# Side-chain changes in a minibinder against the copper chaperone PCu(A)C

## The starting design

The starting design was a helical, 85-residue minibinder modeled against the copper chaperone PCu(A)C from Actibacterium mucosum, or possibly one domain of it.

Target sequence: MALAGFWALPLWAHDGHAVGTVEVEVMRAQAAGSQVDLILLLSNQGGTPVTLLALSTPGTATQVFGLPVSIPPSGVEVVTAELRFDGAVPGIFAVLLNFGADGVGPVTITPDKARQEIDNE

Starting binder sequence: SSFYEAAKKIADEILEIAMEAEDNNIPVDLDNIFGVLFELLKQMGFSNEEIEKVFDDEIDYLEEKGYDEEADYLAEKLDEELAAQ

Folding the sequences together gives this model.
């Protein structure tokens, strides 16, 4: 019986969000006005600890809560960030995750804007 | 070469995701994509000349795939960024 379980949480299984040994899942990306609220799940697939030192997007004001965040081997951590764009939030953008010596890399974000027409402030 | 190949692989992945989004009518901010790639390459320790080489290769690739408008936009952004020394 070859039912490989559905690994597919739709986003992380298909998009291949990874930076070095860290698998990144976007748990939440909510746009409201010029701001995006991010919640990322970081899963260290490697055998050594890694530390998220920075999360940034050039040209935006970014606040990341709880940095630096150390992720033990085979560990999982949650990172929360608020990104403020100068204008409208785009339909897709990328952020840089910097793990220092363990690498730097992008994660693409597709924010949820389901309420932008109703949430007119 | 392997350092350079790693940079091109990352740039390829970002641009492929951006082009897939456009093909699916998801608005893409190419200014953001350019800025992320340029900053990434700088953080990896590349000189502006090396950054230009990576972008030139990616622009050529976009043109070969038929993304002429996107290639032209990135080329313009690259020229503007390098001139703004």
């Amino acid at each position: 019986m070859a039912l490989a379980g559905f690994w597919a949480l739709p986003l992380w299984a298909h998009d291949g969000h990874a930076v070095g040994t860290v698998e990144v899942e976007v748990m939440r990306a909510q746009a409201a006005g010029s701001q995006v609220d991010l919640i990322l799940l970081l899963s260290n697939q490697g055998g050594t600890p890694v530390t998220l030192l920075a999360l940034s997007t050039p040209g935006t004001a970014t606040q990341v809560f709880g940095l630096p965040v150390s992720i033990p081997p085979s560990g999982v951590e949650v990172v929360t960030a608020e990104l403020r764009f100068d204008g409208a939030v785009p339909g897709i953008f990328a952020v840089l995750l910097n793990f220092g010596a363990d690498g730097v890399g992008p994660v693409t974000i597709t924010p949820d804007k389901a309420r932008q027409e109703i949430d007119n402030e | 070469s392997s350092f350079y190949e790693a940079a091109k692989k990352i740039a390829d992945e970002i641009l492929e995701i951006a082009m897939e989004a456009e093909d699916n009518n998801i608005p893409v901010d190419l200014d953001n994509i350019f800025g992320v790639l340029f900053e990434l390459l700088k953080q990896m320790g590349f000189s502006n000349e090396e950054i230009e080489k990576v972008f030139d290769d990616e622009i050529d690739y976009l043109e070969e795939k038929g993304y002429d408008e996107e290639a032209d936009y990135l080329a313009e952004k690259l020229d503007e960024e390098l001139a703004a020394q």

The binder lay across the target's strands and loops. On its first helix, Ile10 and Ile14 rested on target Pro106, Ile17 on target Ile92 and Thr108, and Ala21 on target Ile92. The following loop ran along target Pro90 to Ile92, held by backbone hydrogen bonds from binder Pro27. On the second helix, Val36, Glu39 and Leu40 surrounded target Leu96, while Asn32 and Gln43 made hydrogen bonds on either side.

All structures and binding effects here are model predictions, and experiments might show otherwise. Each mutant was made from, and compared with, the best design so far, called the reference.

## N32M and Q43W

The modeling suggested that N32M with Q43W loosened binding relative to the reference, and it gave no reliable pose. Binder Asn32 had hydrogen-bonded to the backbone of target Ala94, and binder Gln43 to target Asn98. Methionine and tryptophan lack those side-chain amides, so either change may have removed an anchor.

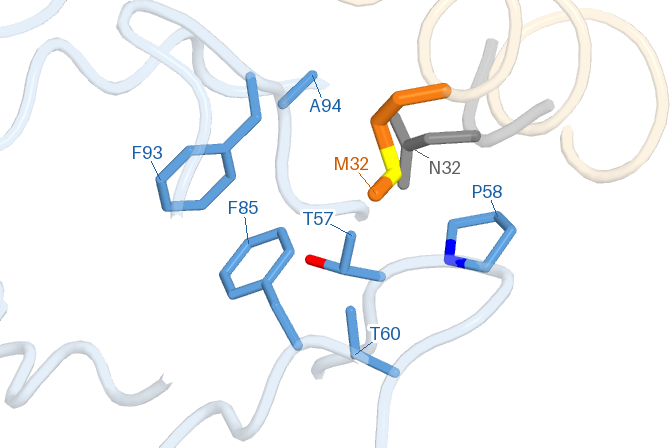
N32M near target Phe93 and Ala94, with the old side chain gray, the new one orange and target residues blue. Here and below, any dashes link polar atoms that lie close in one sampled model; the text counts only contacts that most of the models share.

## V28Y and L40S

Carrying V28Y and L40S, the complex was predicted to be less stable than the reference, its geometry uncertain. Binder Val28 had touched target Ile92, and binder Leu40 had covered target Leu96, Val104 and Pro106. Small, polar serine would probably leave that hydrophobic patch exposed, though the tyrosine could also have contributed.

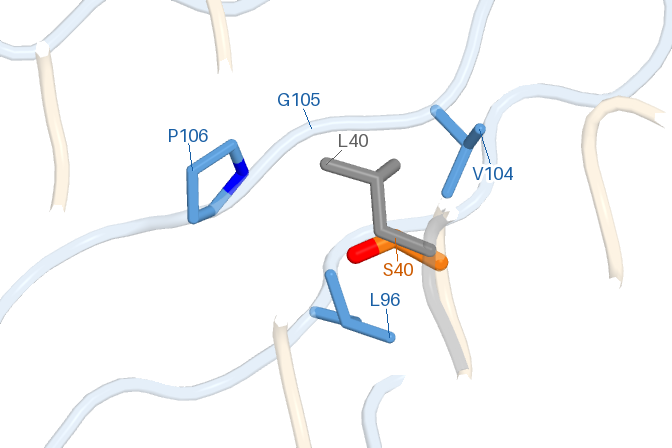
L40S overlaid on the earlier pose, beside target Leu96, Val104 and Pro106.

## A21L, V28G and L40H

After A21L, V28G and L40H, predicted affinity was lower, and the binder could not be placed with certainty. Two changes altered side chains that had met target Ile92, enlarging one and removing the other. The third offered a polar ring to the nonpolar patch around target Leu96, plausibly a poor match.

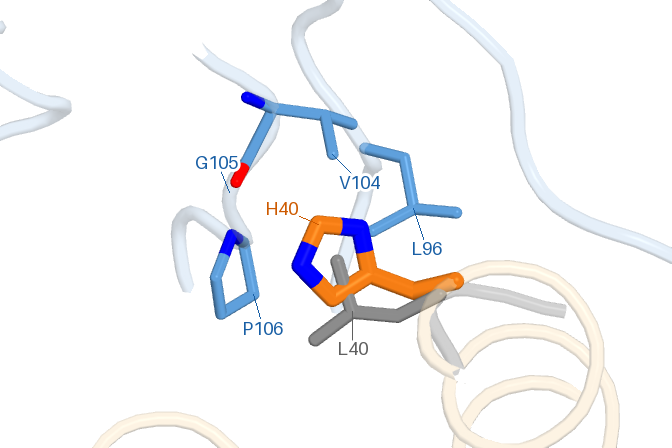
L40H overlaid on the earlier pose, facing target Leu96, Val104 and Pro106.

## N32Q and E80A

The modeled complex suggested that N32Q with E80A tightened binding greatly, and this mutant became the reference. Binder Gln32 kept asparagine's contact with target Phe93 and its bond to the Ala94 backbone, and added a hydrogen bond to target Thr57. The pose shifted, separating binder Val28 from target Ile92 and binder Val36 from target Pro58.

Position 80, on the binder's fourth helix, made no lasting target contact before or after. The longer reach of the amide was therefore the likelier explanation, although N32Q was not tested alone.

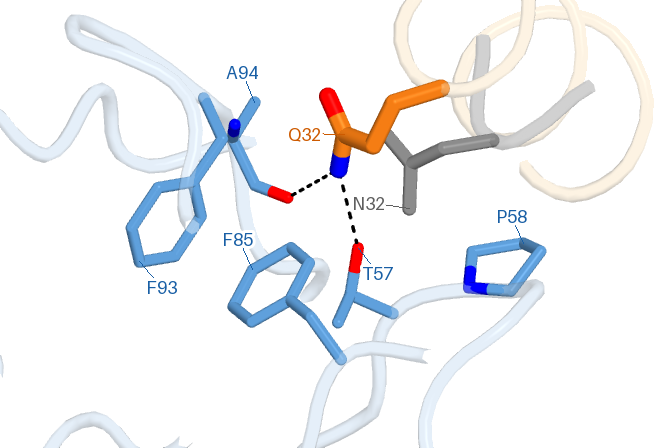
N32Q among target Thr57, Phe93 and Ala94.

## E20P, E39V and Q43E

With E20P, E39V and Q43E, the complex appeared far less stable in the model, and no dependable pose emerged. Proline could have disrupted the binder's first helix where Glu20 had grazed target Trp7. Valine shortened a side chain that had lain on target Pro58 and Leu96, and glutamate put a charge in place of the amide bonded to target Asn98.

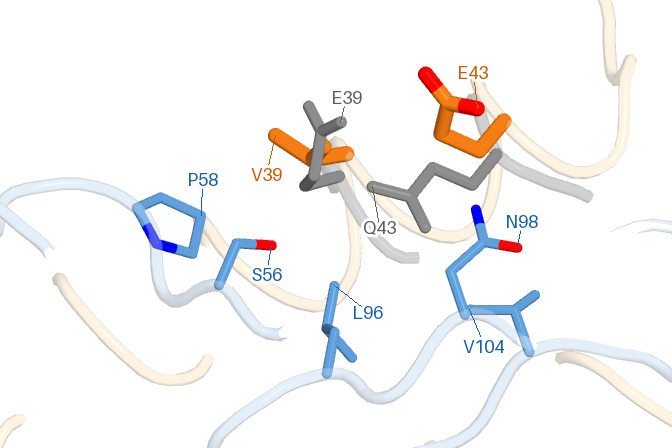
Q43E and E39V overlaid on the earlier pose, near target Pro58, Leu96 and Asn98.

## I26L and E39Q

After I26L and E39Q, computed affinity was much lower. Binder Ile26 had rested on target Gly91 and Ile92, whereas leucine only brushed target Thr110. Binder Gln39 preserved the contacts with target Pro58 and Leu96, but binder Gln43 lost its bond to target Asn98. These losses apparently outweighed new packing by binder Pro27 and Val36.

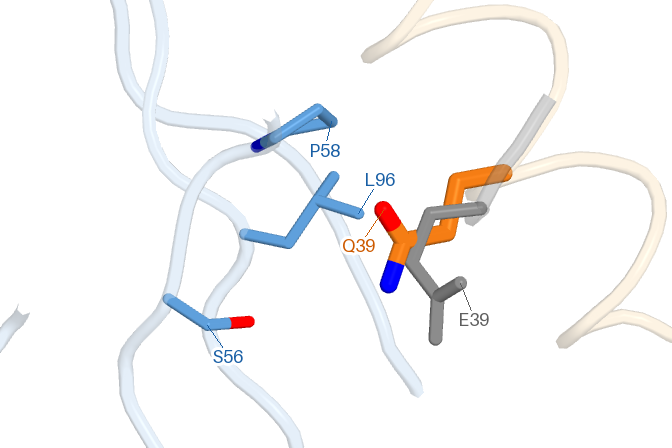
E39Q beside target Ser56, Pro58 and Leu96.

## I10N and Q32K

The prediction for I10N with Q32K was sharply weakened binding, without a trustworthy pose. Asparagine put a polar group where binder Ile10 had covered target Pro106. Lysine can donate hydrogen bonds but cannot accept them, so it may have been unable to bridge target Thr57 and Ala94 as binder Gln32 had.

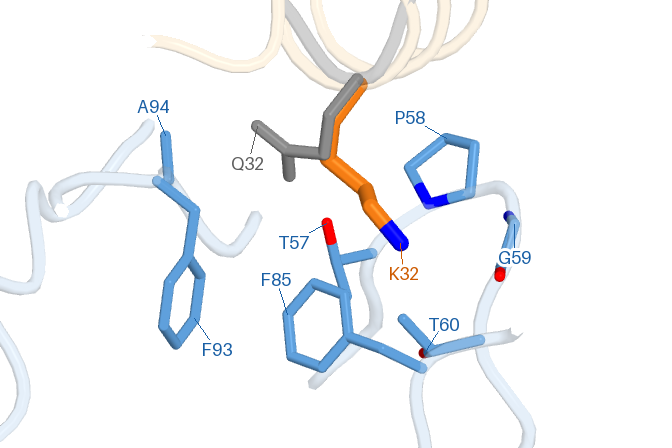
Q32K overlaid on the earlier pose, near target Thr57, Phe93 and Ala94.

## E20F and N24Y

Carrying E20F and N24Y, the modeled complex appeared far less stable, and its arrangement was unresolved. Both changes put aromatic rings on the binder's first helix, where Glu20 had only skimmed target Trp7 and Asn24 had no regular partner. Those sparse contacts did not explain the result.

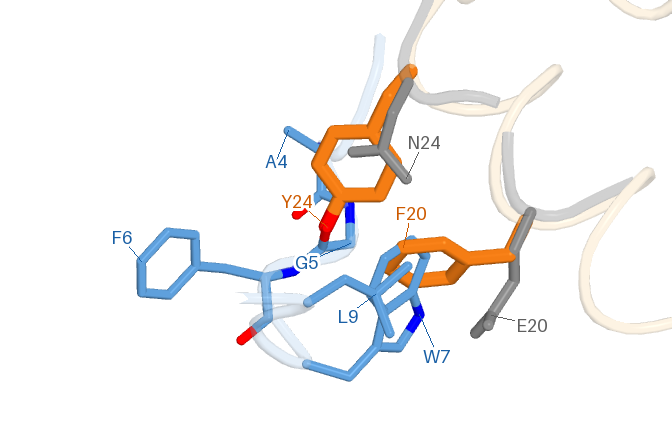
E20F and N24Y overlaid on the earlier pose, near target Phe6, Trp7 and Leu9.

## N24Q, I26N and L40R

After N24Q, I26N and L40R, expected affinity fell steeply, with no clear binding position. Binder Asn24 had contributed no steady contact, but Ile26 had lain against target Gly91 and Ile92, and Leu40 against target Leu96 and Val104. A polar amide and a charged arginine probably suited those largely nonpolar surfaces badly.

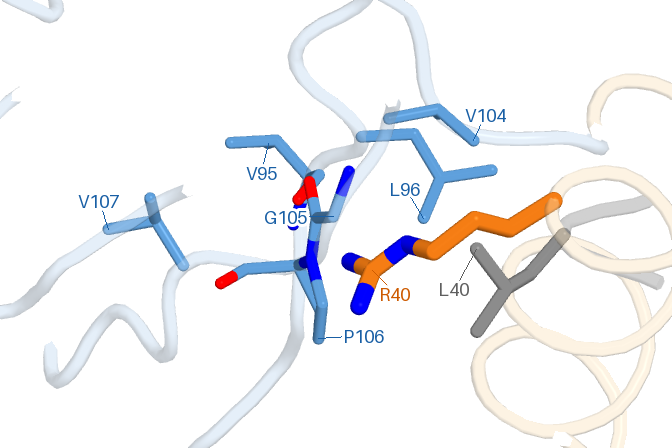
L40R overlaid on the earlier pose, beside target Leu96, Val104 and Pro106.

## E20Y and M44L

The modeled complex suggested that E20Y with M44L tightened binding, making this mutant the reference. Where binder Glu20 had hardly reached the target, tyrosine packed against target Leu9, Trp12 and Ile92. Binder Leu44, like the methionine, only grazed target Val104. The pose moved: binder Val28, Ile33 and Val36 gained contacts, while Asp29, Gln32 and Val36 each gave up some packing.

The ring's broad hydrophobic contact was the likely benefit. Phenylalanine here had fared poorly alongside N24Y, so either that companion change or the missing hydroxyl may have mattered.

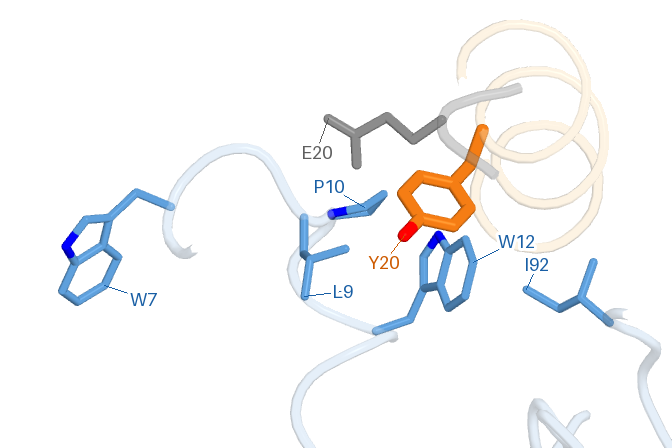
E20Y with target Leu9, Trp12 and Ile92.

## Q32V, E39D and Q43E

With Q32V, E39D and Q43E, the complex was predicted to be much less stable, and its pose was doubtful. Valine's side chain could not form binder Gln32's bonds to target Thr57 and Ala94. Aspartate offered less carbon to target Leu96, and glutamate again displaced the amide facing target Asn98. Altering both polar anchors together probably hurt.

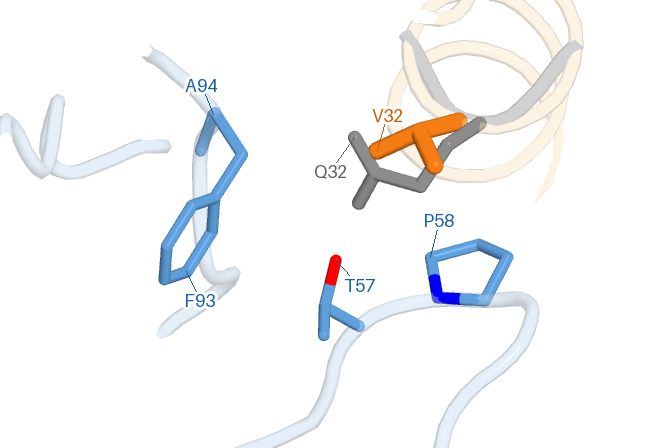
Q32V overlaid on the earlier pose, near target Thr57, Phe93 and Ala94.

## E16M and L44E

After E16M and L44E, predicted affinity was far lower, and the model settled on no convincing pose. Binder Glu16 had leaned on target Trp12, and binder Leu44 had just reached target Val104. A charge at position 44 might have disturbed that hydrophobic edge or the binder's own packing, but the contacts left the cause open.

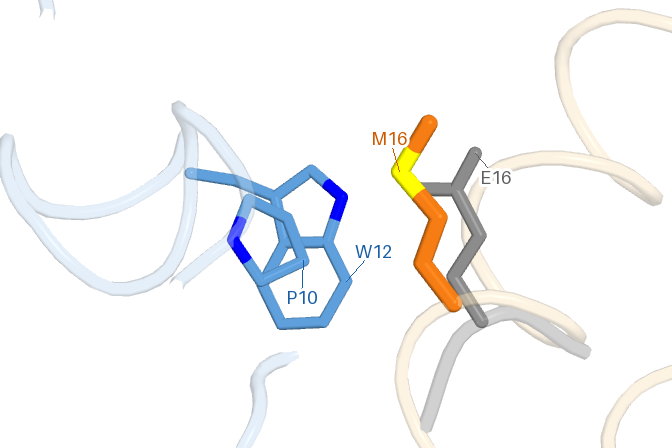
E16M beside target Pro10 and Trp12.

## V28F, D29S and L40F

The model indicated that V28F, D29S and L40F together strengthened binding, and all were carried into the new reference. Binder Phe40 retained leucine's contacts with target Leu96 and Val104 and extended to Gly105, whose lack of a side chain can leave room for a flat ring. In the binder loop, Phe28 touched target Ile92 more lightly than valine had, and Ser29 remained marginal at target Pro90.

Binder Val36 regained target Ala94 but left Pro58, and binder Ile33 left target Phe93. L40F seemed the most plausible contributor, though it was not isolated.

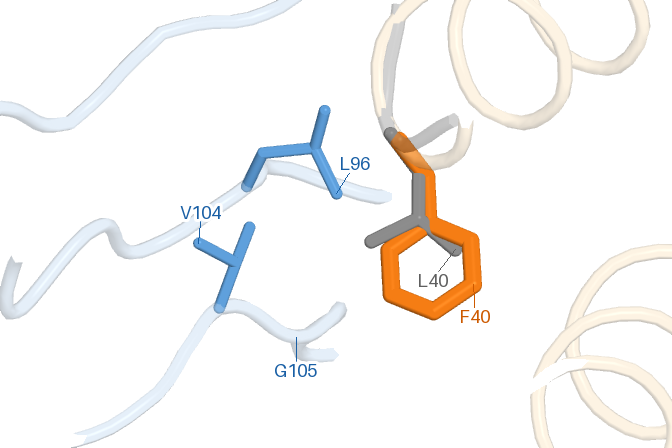
L40F against target Leu96, Val104 and Gly105.

## I17M and K42Y

Carrying I17M and K42Y, the computed complex appeared far less stable. Binder Met17 kept isoleucine's contacts with target Trp12, Ile92 and Thr108 and also reached Phe93 and Ala94. However, binder Tyr20 came away from target Pro10 and Ile92. Position 42 stayed clear of the target, so the longer methionine may have unsettled its neighbor.

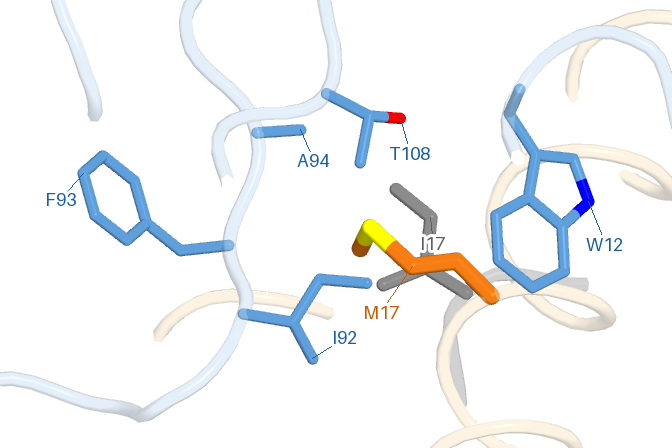
I17M among target Trp12, Ile92, Phe93, Ala94 and Thr108.

## F28W, G35M and V36F

After F28W, G35M and V36F, modeled affinity dropped greatly, leaving the pose undetermined. Each change added bulk: at binder Phe28 near target Pro90 and Ile92, at Gly35 beside target Pro58, and at Val36 against target Ala94 and Leu96. Crowding was a reasonable, unconfirmed explanation.

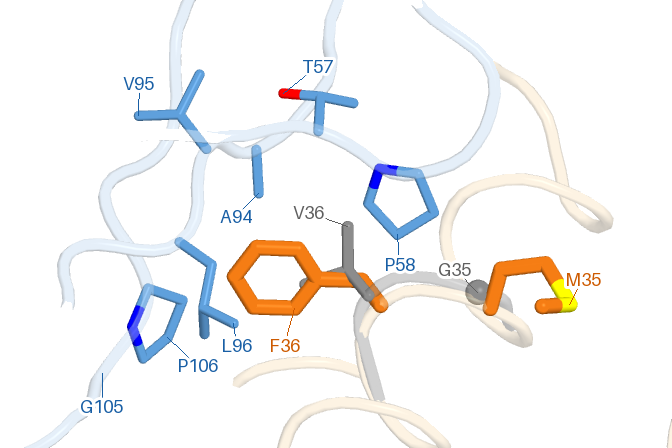
V36F and G35M near target Pro58, Ala94 and Leu96.

## K9E and G35A

The modeled complex suggested that K9E with G35A left binding about the same, so the reference stood. Binder position 9 had no steady target contact with either charge. Alanine's methyl group turned glycine's faint touch on target Pro58 into packing, but binder Gln32 lost its bond to target Thr57. The effects may have canceled.

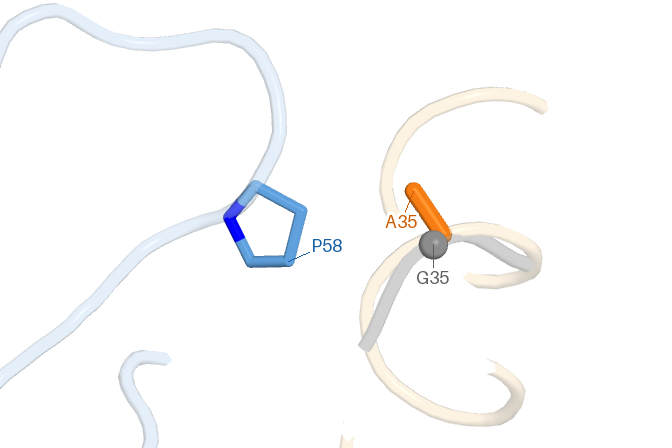
G35A next to target Pro58.

## I14L, I17M and G35A

With I14L, I17M and G35A, the predicted complex was less stable than the reference. Binder Leu14 still met target Pro106, as now did binder Phe40, and Met17 added target Phe93. Yet binder Tyr20 again lost target Ile92, strengthening the suspicion about methionine. Binder Ala35 again met target Pro58 while the Thr57 bond disappeared, and binder Val36 left target Leu96.

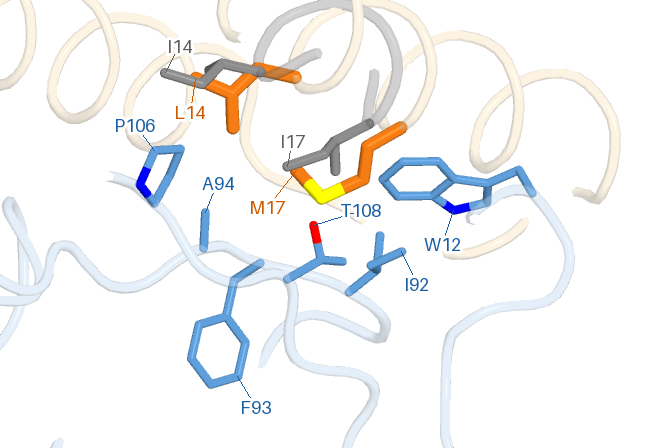
I17M and I14L near target Trp12, Ile92, Phe93 and Pro106.

## P27A, S29N and G35A

After P27A, S29N and G35A, predicted affinity was much lower. Binder Ala27 kept the backbone bond to target Gly91, and Asn29 stayed peripheral to target Pro90. Binder Ala35 once more gained target Pro58 as the Thr57 bond vanished, while binder Val36 and Leu44 added packing. The contacts did not account for so large a drop; losing proline's rigidity may have loosened the binder loop.

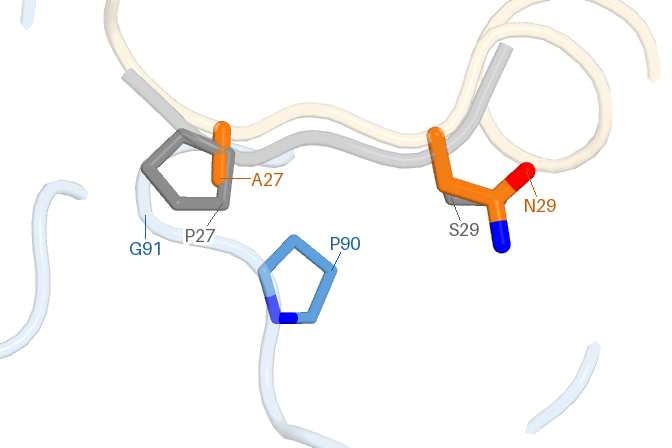
P27A and S29N beside target Pro90 and Gly91.

## The final design

The best design was the V28F, D29S and L40F mutant, which also inherited N32Q, E80A, E20Y and M44L. It was predicted to bind far better than the start, with a confidently modeled interface.

Final binder sequence: SSFYEAAKKIADEILEIAMYAEDNNIPFSLDQIFGVLFEFLKQLGFSNEEIEKVFDDEIDYLEEKGYDEEADYLAEKLDAELAAQ

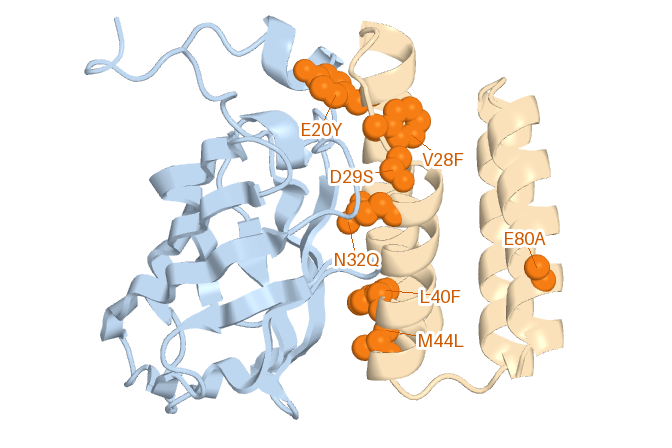
The whole final complex, with the target pale blue, the binder pale orange and side chains that differ from the start as orange spheres.

## What the target wants from a binder

The predictions favored hydrophobic packing secured by neutral amides, although combined changes made each position's role an inference. On the binder's first helix, that meant isoleucines at 10 and 14 over target Pro106, isoleucine at 17, and tyrosine at 20 against target Pro10, Trp12 and Ile92. In the binder loop, Ile26 covered target Gly91 and Ile92, and Pro27 bonded to the Gly91 backbone.

On the binder's second helix, the favored set was compact Val36, long Glu39 and aromatic Phe40 around target Leu96. Glutamines flanked them, with position 32 bonding to target Thr57 and Ala94, and position 43 to target Asn98.

The predictions disfavored mutants that replaced those amides with other chemistry, put polar residues at binder positions 10, 26 or 40, or added large side chains at 35 and 36. Extra contacts were not enough in themselves: every mutant with binder Met17 or Ala35 gained packing but lost an interaction nearby, and none improved predicted binding.